Reshaping a minibinder for a siderophore-interacting protein

The target, a siderophore-interacting protein from Bacteriovoracales: MLAGPGPRKIYDFPQTDYLMFCDLTSINAVRAYLNLVPESATGKAIIFVPTLEDIQKLPTRSRISIEFITEDSDDLYAKHAMNYTELSSKTIVFAGGEHHKVMALRNFLFKEKELPQDNVFISSYWKRGMNDEEFRKEKKANRSS

The starting binder, 77 residues long: MELKIVASLEDAKAASSEENSFIALQPPDDNGKYEAKLVYRDEDDPLQIIIATVKADSKEEAVRALKEVKERLDAQQ

In silico complex, binder last:
Amino acid sequence: MLAGPGPRKIYDFPQTDYLMFCDLTSINAVRAYLNLVPESATGKAIIFVPTLEDIQKLPTRSRISIEFITEDSDDLYAKHAMNYTELSSKTIVFAGGEHHKVMALRNFLFKEKELPQDNVFISSYWKRGMNDEEFRKEKKANRSS
Amino acid sequence: MELKIVASLEDAKAASSEENSFIALQPPDDNGKYEAKLVYRDEDDPLQIIIATVKADSKEEAVRALKEVKERLDAQQ
């Protein structure tokens, strides 16, 4: 999240491994990426949903598997990344969603796994305990420092 | 037609190779909650995999919930 204002987006979709994280606020990004990655792409999309009724098909020509999780925790994204044994410096990571989940993942990827920044596309879409206006003000204040 | 239920890593690997949907049960966690996963294979593209994970207070509850998920996914075409 050091590149400037707004969420980071993937613009180039090479034949490689993908690891994607979202909740319902960011699921449309993952849906779009699943349609843009090449058929040879591998990986996993981890989708937090509040209920089992939110589980739905997300079509893709790739061999990326899709996992829906209803159990919530601040480390949800990070622990799934930790358990993803194919994670490497060639993996492209996307994450969008709740601030604490995104930040825990960011710390794991950059501090423990030292992934290249060019391969990591993460942003906080919302923060627990804040309305959208408060969160946008906080994000702008943090970027300007 | 009948959804296979497996409870070991070896049986889950075997079920995965059959290109059919199945439910995998895991041992209960430290709080006594049962974790289960539906491995869903789309009939139109059996290499396309959807996994749904649930924790429940009993194995029966977890299996029931995942069977309902499978029925909803089957209905979505």

The target's site runs from helical Leu52 and Glu53, through a loop spanning Ile55 to Ile64, along a strand from Ser65 to Ile69, and on to Glu71. The binder pairs its third strand with the target's strand and rests its second helix against the target's Leu52 to Lys57 stretch.

All structures and binding outcomes here are predictions, with no experiment behind them. Each trial mutates the parent, the best binder so far.

1. What's the effect of Lys37→Arg + Val54→Arg + Gln76→His on binding? Strongly negative, by prediction. In the parent, Lys37 forms a salt bridge with target Glu67, Val54 packs against target Leu52, and Gln76 hydrogen-bonds to the backbone of target Lys57. The variant cannot be placed reliably, so the cause is unclear.

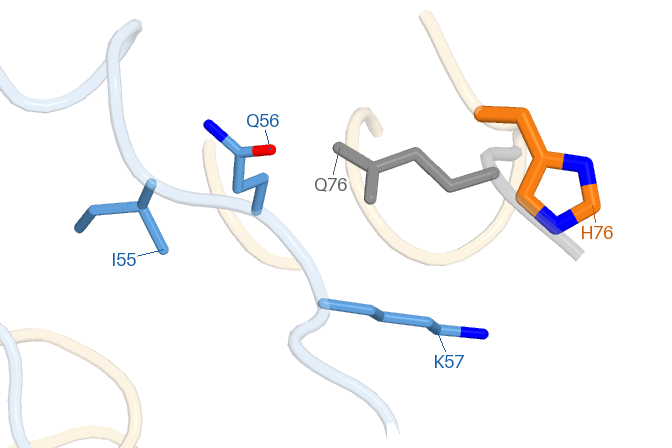
Gln76→His, laid onto the parent's pose near target Ile55, Gln56 and Lys57, with the old side chain gray, the new one orange and target residues blue. Each close-up shows one of several predicted models, with close polar atoms joined by dashes; the text follows the consensus of the predictions, so the two can differ.

2. What's the verdict on Lys37→Gln + Asp42→Asn + Ala52→Leu? Unfavorable: weaker predicted binding. The neutral amides give up salt bridges to target Glu67 and Lys57. The new leucine reaches target Leu52, Ile55 and Phe68, but neighboring binder Thr53 loses its hydrogen bonds, suggesting that the bulk disturbs strand pairing.

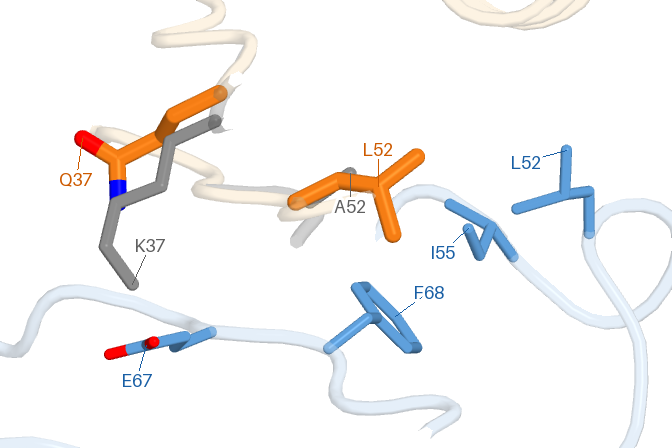
Ala52→Leu + Lys37→Gln with target Leu52, Ile55, Glu67 and Phe68.

3. What does Lys37→Glu + Leu47→Phe + Ile50→Leu do to affinity? Lowers it, in the model. Glu37 probably repels target Glu67, which the lysine attracted. Loop residue Phe47 only grazes target Arg63, where leucine packed, and Leu50 keeps target Phe68 but leaves Lys57.

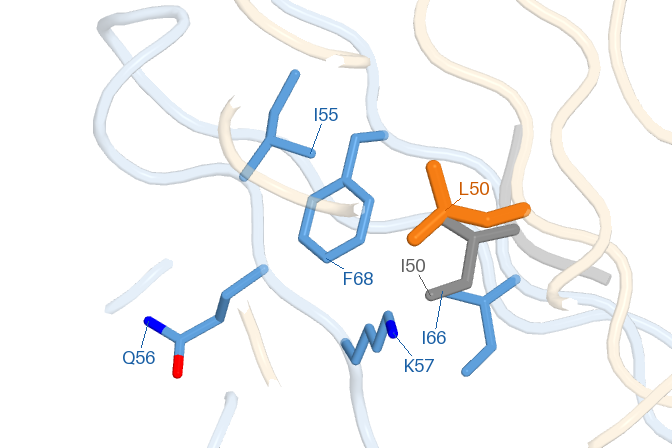
Ile50→Leu with target Lys57, Ile66 and Phe68.

4. What would you expect from Asp42→Tyr + Leu47→Val + Lys55→Phe? Expect weaker binding. The aromatic rings pack against target Lys57 and Glu71 but cannot replace the salt bridges to them, a likely cost. The shorter Val47 loses target Arg63.

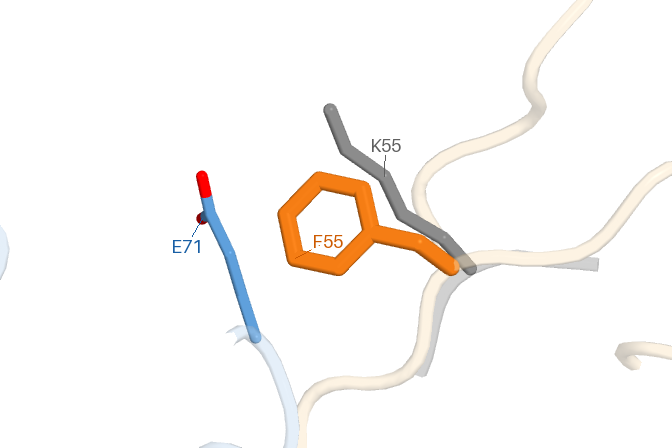
Lys55→Phe beside target Glu71.

5. How would Gln48→Asp + Ile50→Ser + Val69→Ile change engagement with the target? It sharply weakens predicted engagement, leaving no dependable pose. The parent's Gln48 brushes the target's loop, Val69 packs on target Leu52 and Ile55, and Ile50 covers target Lys57 and Phe68. Losing that hydrophobic cover to a small, polar serine is one plausible cause.

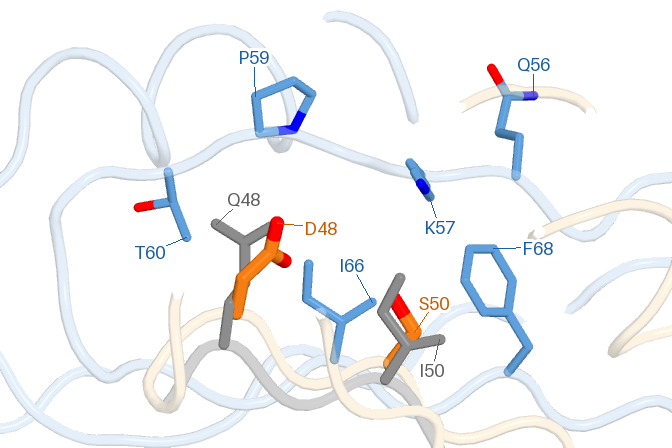
Gln48→Asp + Ile50→Ser, laid onto the parent's pose near target Lys57, Pro59, Thr60 and Phe68.

6. What's the effect of Leu47→Arg + Ile50→Ala + Ala65→Val? Strongly negative, as computed. Arg47 leaves the like-charged target Arg63, and Ala50 hardly reaches target Phe68. Val65 gains packing on target Leu52, apparently too little to compensate.

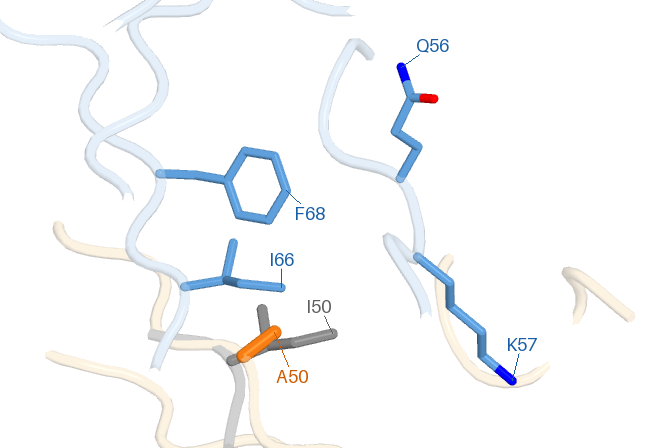
Ile50→Ala with target Lys57, Ile66 and Phe68.

7. What's the verdict on Lys37→Arg + Tyr40→Asn + Ala52→Gly? Very unfavorable: much weaker modelled binding. Arg37 preserves the bridge to target Glu67, but Asn40 drops the tyrosine's packing on target Lys57, which binder Leu73 also loses. Glycine, as marginal a contact as alanine, may loosen the third strand.

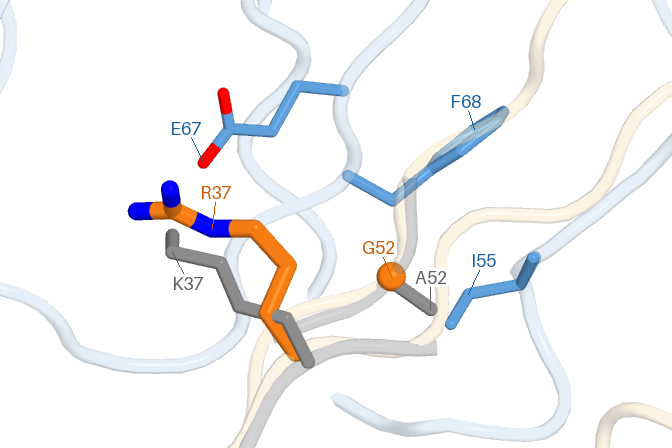
Lys37→Arg + Ala52→Gly with target Ile55, Glu67 and Phe68.

8. What does Ala65→Tyr + Arg72→Trp + Leu73→His do to affinity? Lowers it steeply, by prediction. These helix positions face the target from Leu52 to Lys57, with binder Arg72 hydrogen-bonding to its backbone and Leu73 packing against it. The rings may crowd that surface, but no trustworthy pose emerges to show it.

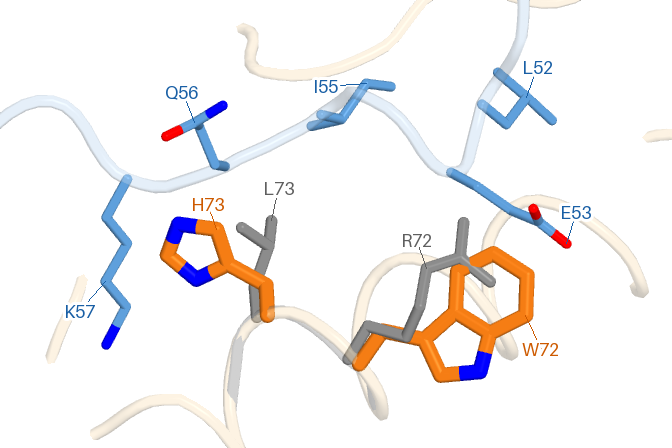
Leu73→His + Arg72→Trp, laid onto the parent's pose near target Leu52, Glu53, Ile55 and Lys57.

9. What would you expect from Tyr40→Phe + Asp45→Glu + Leu73→Ile? Expect far weaker binding. Phe40 loses target Lys57, as does binder Ile50, and Ile73 keeps leucine's packing without its backbone hydrogen bond to that lysine. Glu45 merely skims the target's loop. Weakened support around the lysine may explain the drop.

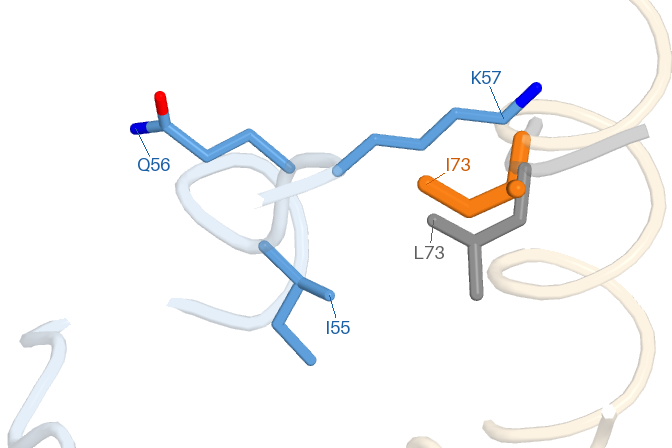
Leu73→Ile with target Ile55, Gln56 and Lys57.

10. How would Lys37→His + Ile49→Ala + Ile51→Phe change engagement? It weakens modelled engagement. Backbone pairing with target Ile66 and Phe68 survives both strand mutations. However, His37 loses the bridge to target Glu67 and binder Val54 slips off target Leu52, so intact pairing seems insufficient.

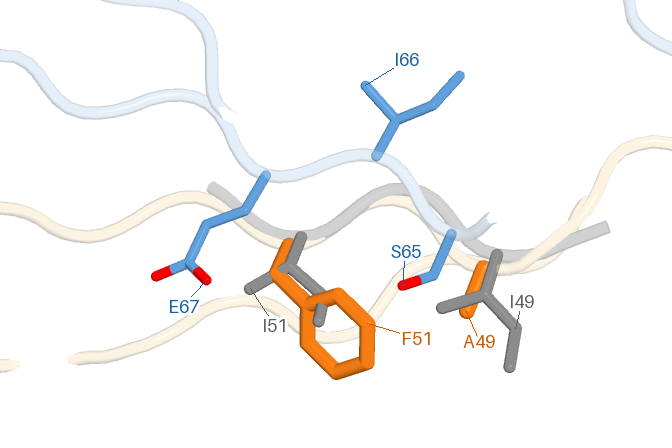
Ile51→Phe + Ile49→Ala with target Ser65, Ile66 and Glu67.

11. What's the effect of Asp45→Phe + Ile50→Leu + Glu68→Arg? Strongly positive, by prediction, and this becomes the parent. Where aspartate made no lasting contact, Phe45 lies against target Pro59, Thr60 and Arg61, and binder Gln48 now packs on that loop too. Leu50 trades target Lys57 for Ile66 while keeping Phe68; binder position 68 stays out of contact. A ring suits proline's nonpolar surface and may drive the gain, though no mutation is tested alone.

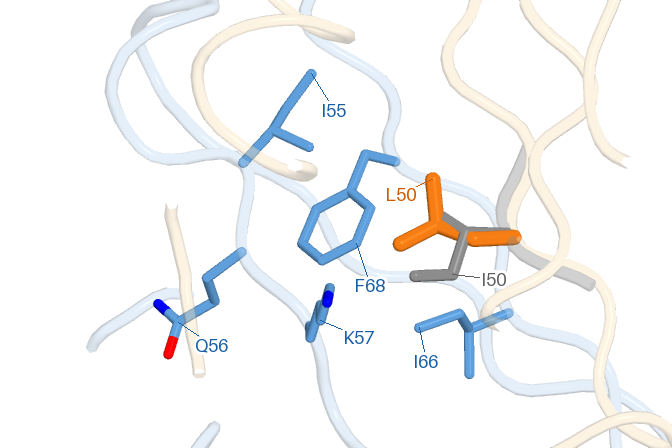
Ile50→Leu with target Lys57, Ile66 and Phe68.

12. What's the verdict on Tyr40→Phe + Leu73→Val + Gln76→Asn? Very unfavorable: much weaker computed binding. Phe40 again loses target Lys57. Val73 retains only packing on that lysine, and Asn76 loses glutamine's hydrogen bonds to it. The shorter side chains probably lack the reach.

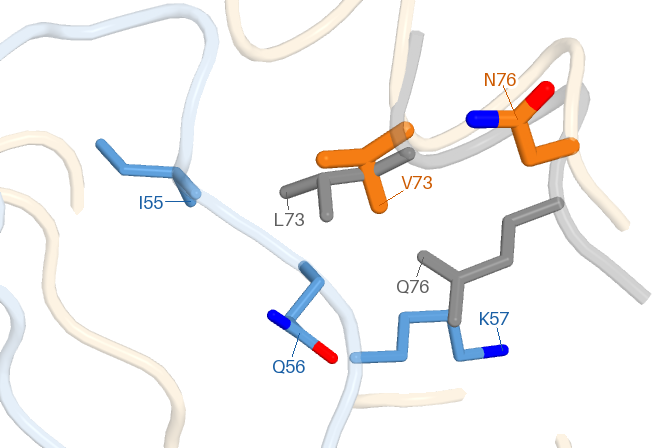
Leu73→Val + Gln76→Asn with target Ile55, Gln56 and Lys57.

13. What does Ile49→Leu + Arg72→Asp + Leu73→Glu do to affinity? Lowers it, in the model. Leu49 keeps the backbone pairing, but Asp72 forfeits arginine's hydrogen bonds to target Leu52 and Ile55, and Glu73 scarcely meets target Lys57. Acids seem poorly suited to this helix face, near target Glu53.

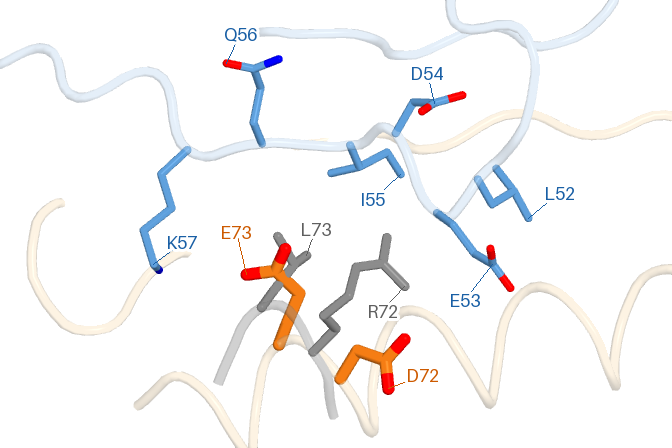
Leu73→Glu + Arg72→Asp with target Leu52, Glu53, Ile55 and Lys57.

14. What would you expect from Asp42→His + Leu50→Met + Ile51→Leu? Expect much weaker binding. His42 packs on target Lys57 without the salt bridge, Met50 shifts from target Ile66 to Lys57, and binder Leu47 leaves target Arg63. Leu51 keeps isoleucine's contacts. These changes hardly explain so large a fall.

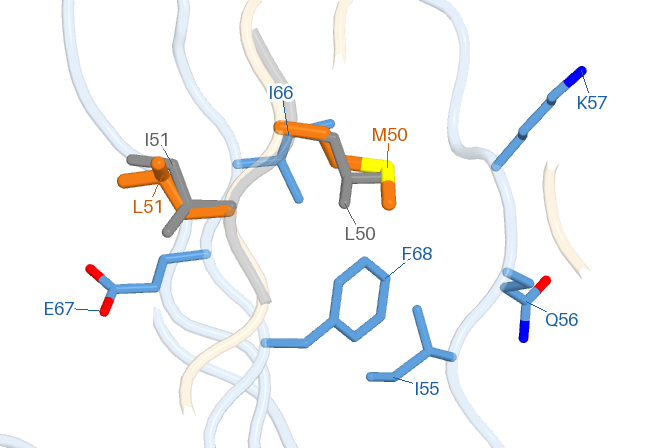
Leu50→Met + Ile51→Leu with target Lys57, Ile66, Glu67 and Phe68.

15. How would Leu47→Asp + Ile49→Leu + Thr53→Lys change engagement? It weakens predicted engagement. Lys53 bridges to target Glu67, but binder Lys37 stops doing so, and threonine's backbone bond to target Phe68 disappears. Asp47 loses the packing on target Arg63 and forms no bridge in return. Leu49 pairs as before.

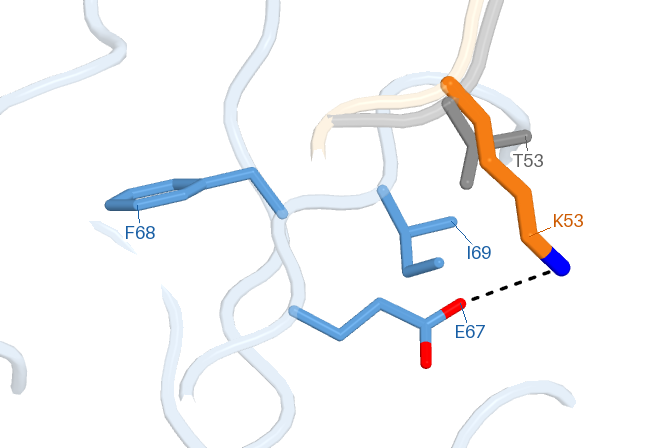
Thr53→Lys with target Glu67, Phe68 and Ile69.

16. What's the effect of Leu50→Glu + Ile51→Thr + Thr53→Ala? Strongly negative, as computed. Glu50 hydrogen-bonds to the backbone of target Leu58 but leaves Phe68, placing a charge in hydrophobic surroundings, which is probably costly. Thr51 and Ala53 keep their backbone pairing yet both lose target Glu67.

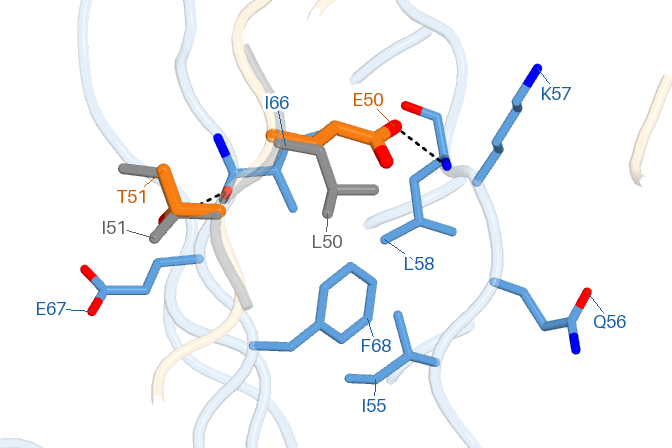
Leu50→Glu + Ile51→Thr with target Leu58, Ile66, Glu67 and Phe68.

17. What's the verdict on Ile49→Leu + Val69→Met + Gln76→Asp? Unfavorable: weaker predicted binding. Leu49 keeps its pairing, and Met69 covers target Leu52 and Ile55 as valine did. Asp76 retains only its own backbone's bond to target Lys57, and binder Asp42 stops packing there, which may account for the loss.

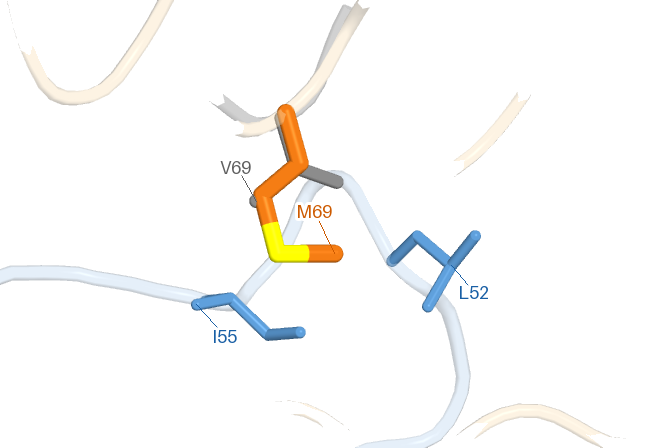
Val69→Met with target Leu52 and Ile55.

18. What does Phe22→Ala + Ile49→Leu + Thr53→Val do to affinity? Raises it, in the model, and all three are kept. Position 22 makes no lasting contact, and Leu49 pairs as isoleucine did. Val53 exchanges threonine's hydrogen bond to target Glu67 for packing on Glu67 and Ile69, while still pairing with Phe68. This nonpolar fit may explain the gain, which comes despite binder Lys37 losing its salt bridge.

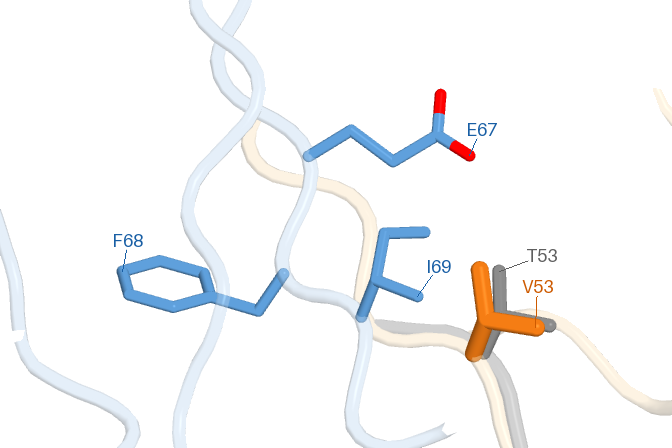
Thr53→Val with target Glu67, Phe68 and Ile69.

The best design combines the mutations of trials 11 and 18, and is predicted to bind far better than the start, with a confidently modelled interface: MELKIVASLEDAKAASSEENSAIALQPPDDNGKYEAKLVYRDEDFPLQLLIAVVKADSKEEAVRALKRVKERLDAQQ

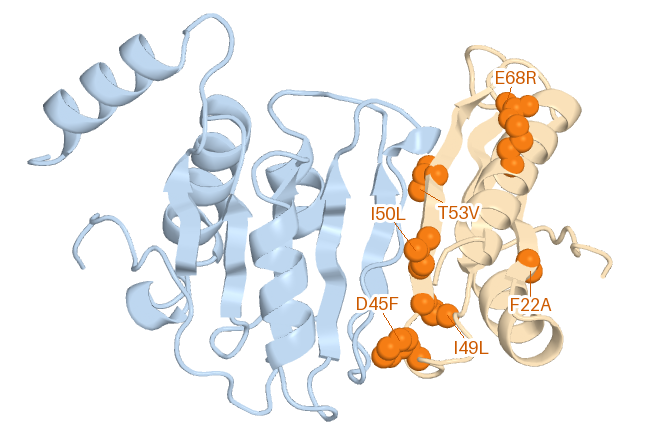
The final complex, with the target pale blue, the binder pale orange and side chains that differ from the start as orange spheres.

What does this target want from a binder? The predictions favor a strand whose positions 49, 51 and 53 pair with the backbone of target Ile66 and Phe68, with hydrophobic side chains alongside: leucine at 50 against those same residues, and valine at 53 against target Ile69. They favor an aromatic ring at binder position 45 on the target's Pro59 to Arg61 loop, and leucine at 47 on target Arg63.

Around target Lys57, the favored binder residues are Tyr40, Asp42, Leu73 and Gln76. Binder Val54 and Val69 cover target Leu52, Arg72 rests on target Glu53, and Lys55 complements target Glu71, while the bridge from binder Lys37 appears dispensable.

The predictions argue against small or charged residues at binder position 50, acids or bulky rings at 72 and 73, and trimming the side chains around target Lys57. Because every trial combines mutations, these preferences remain inferences.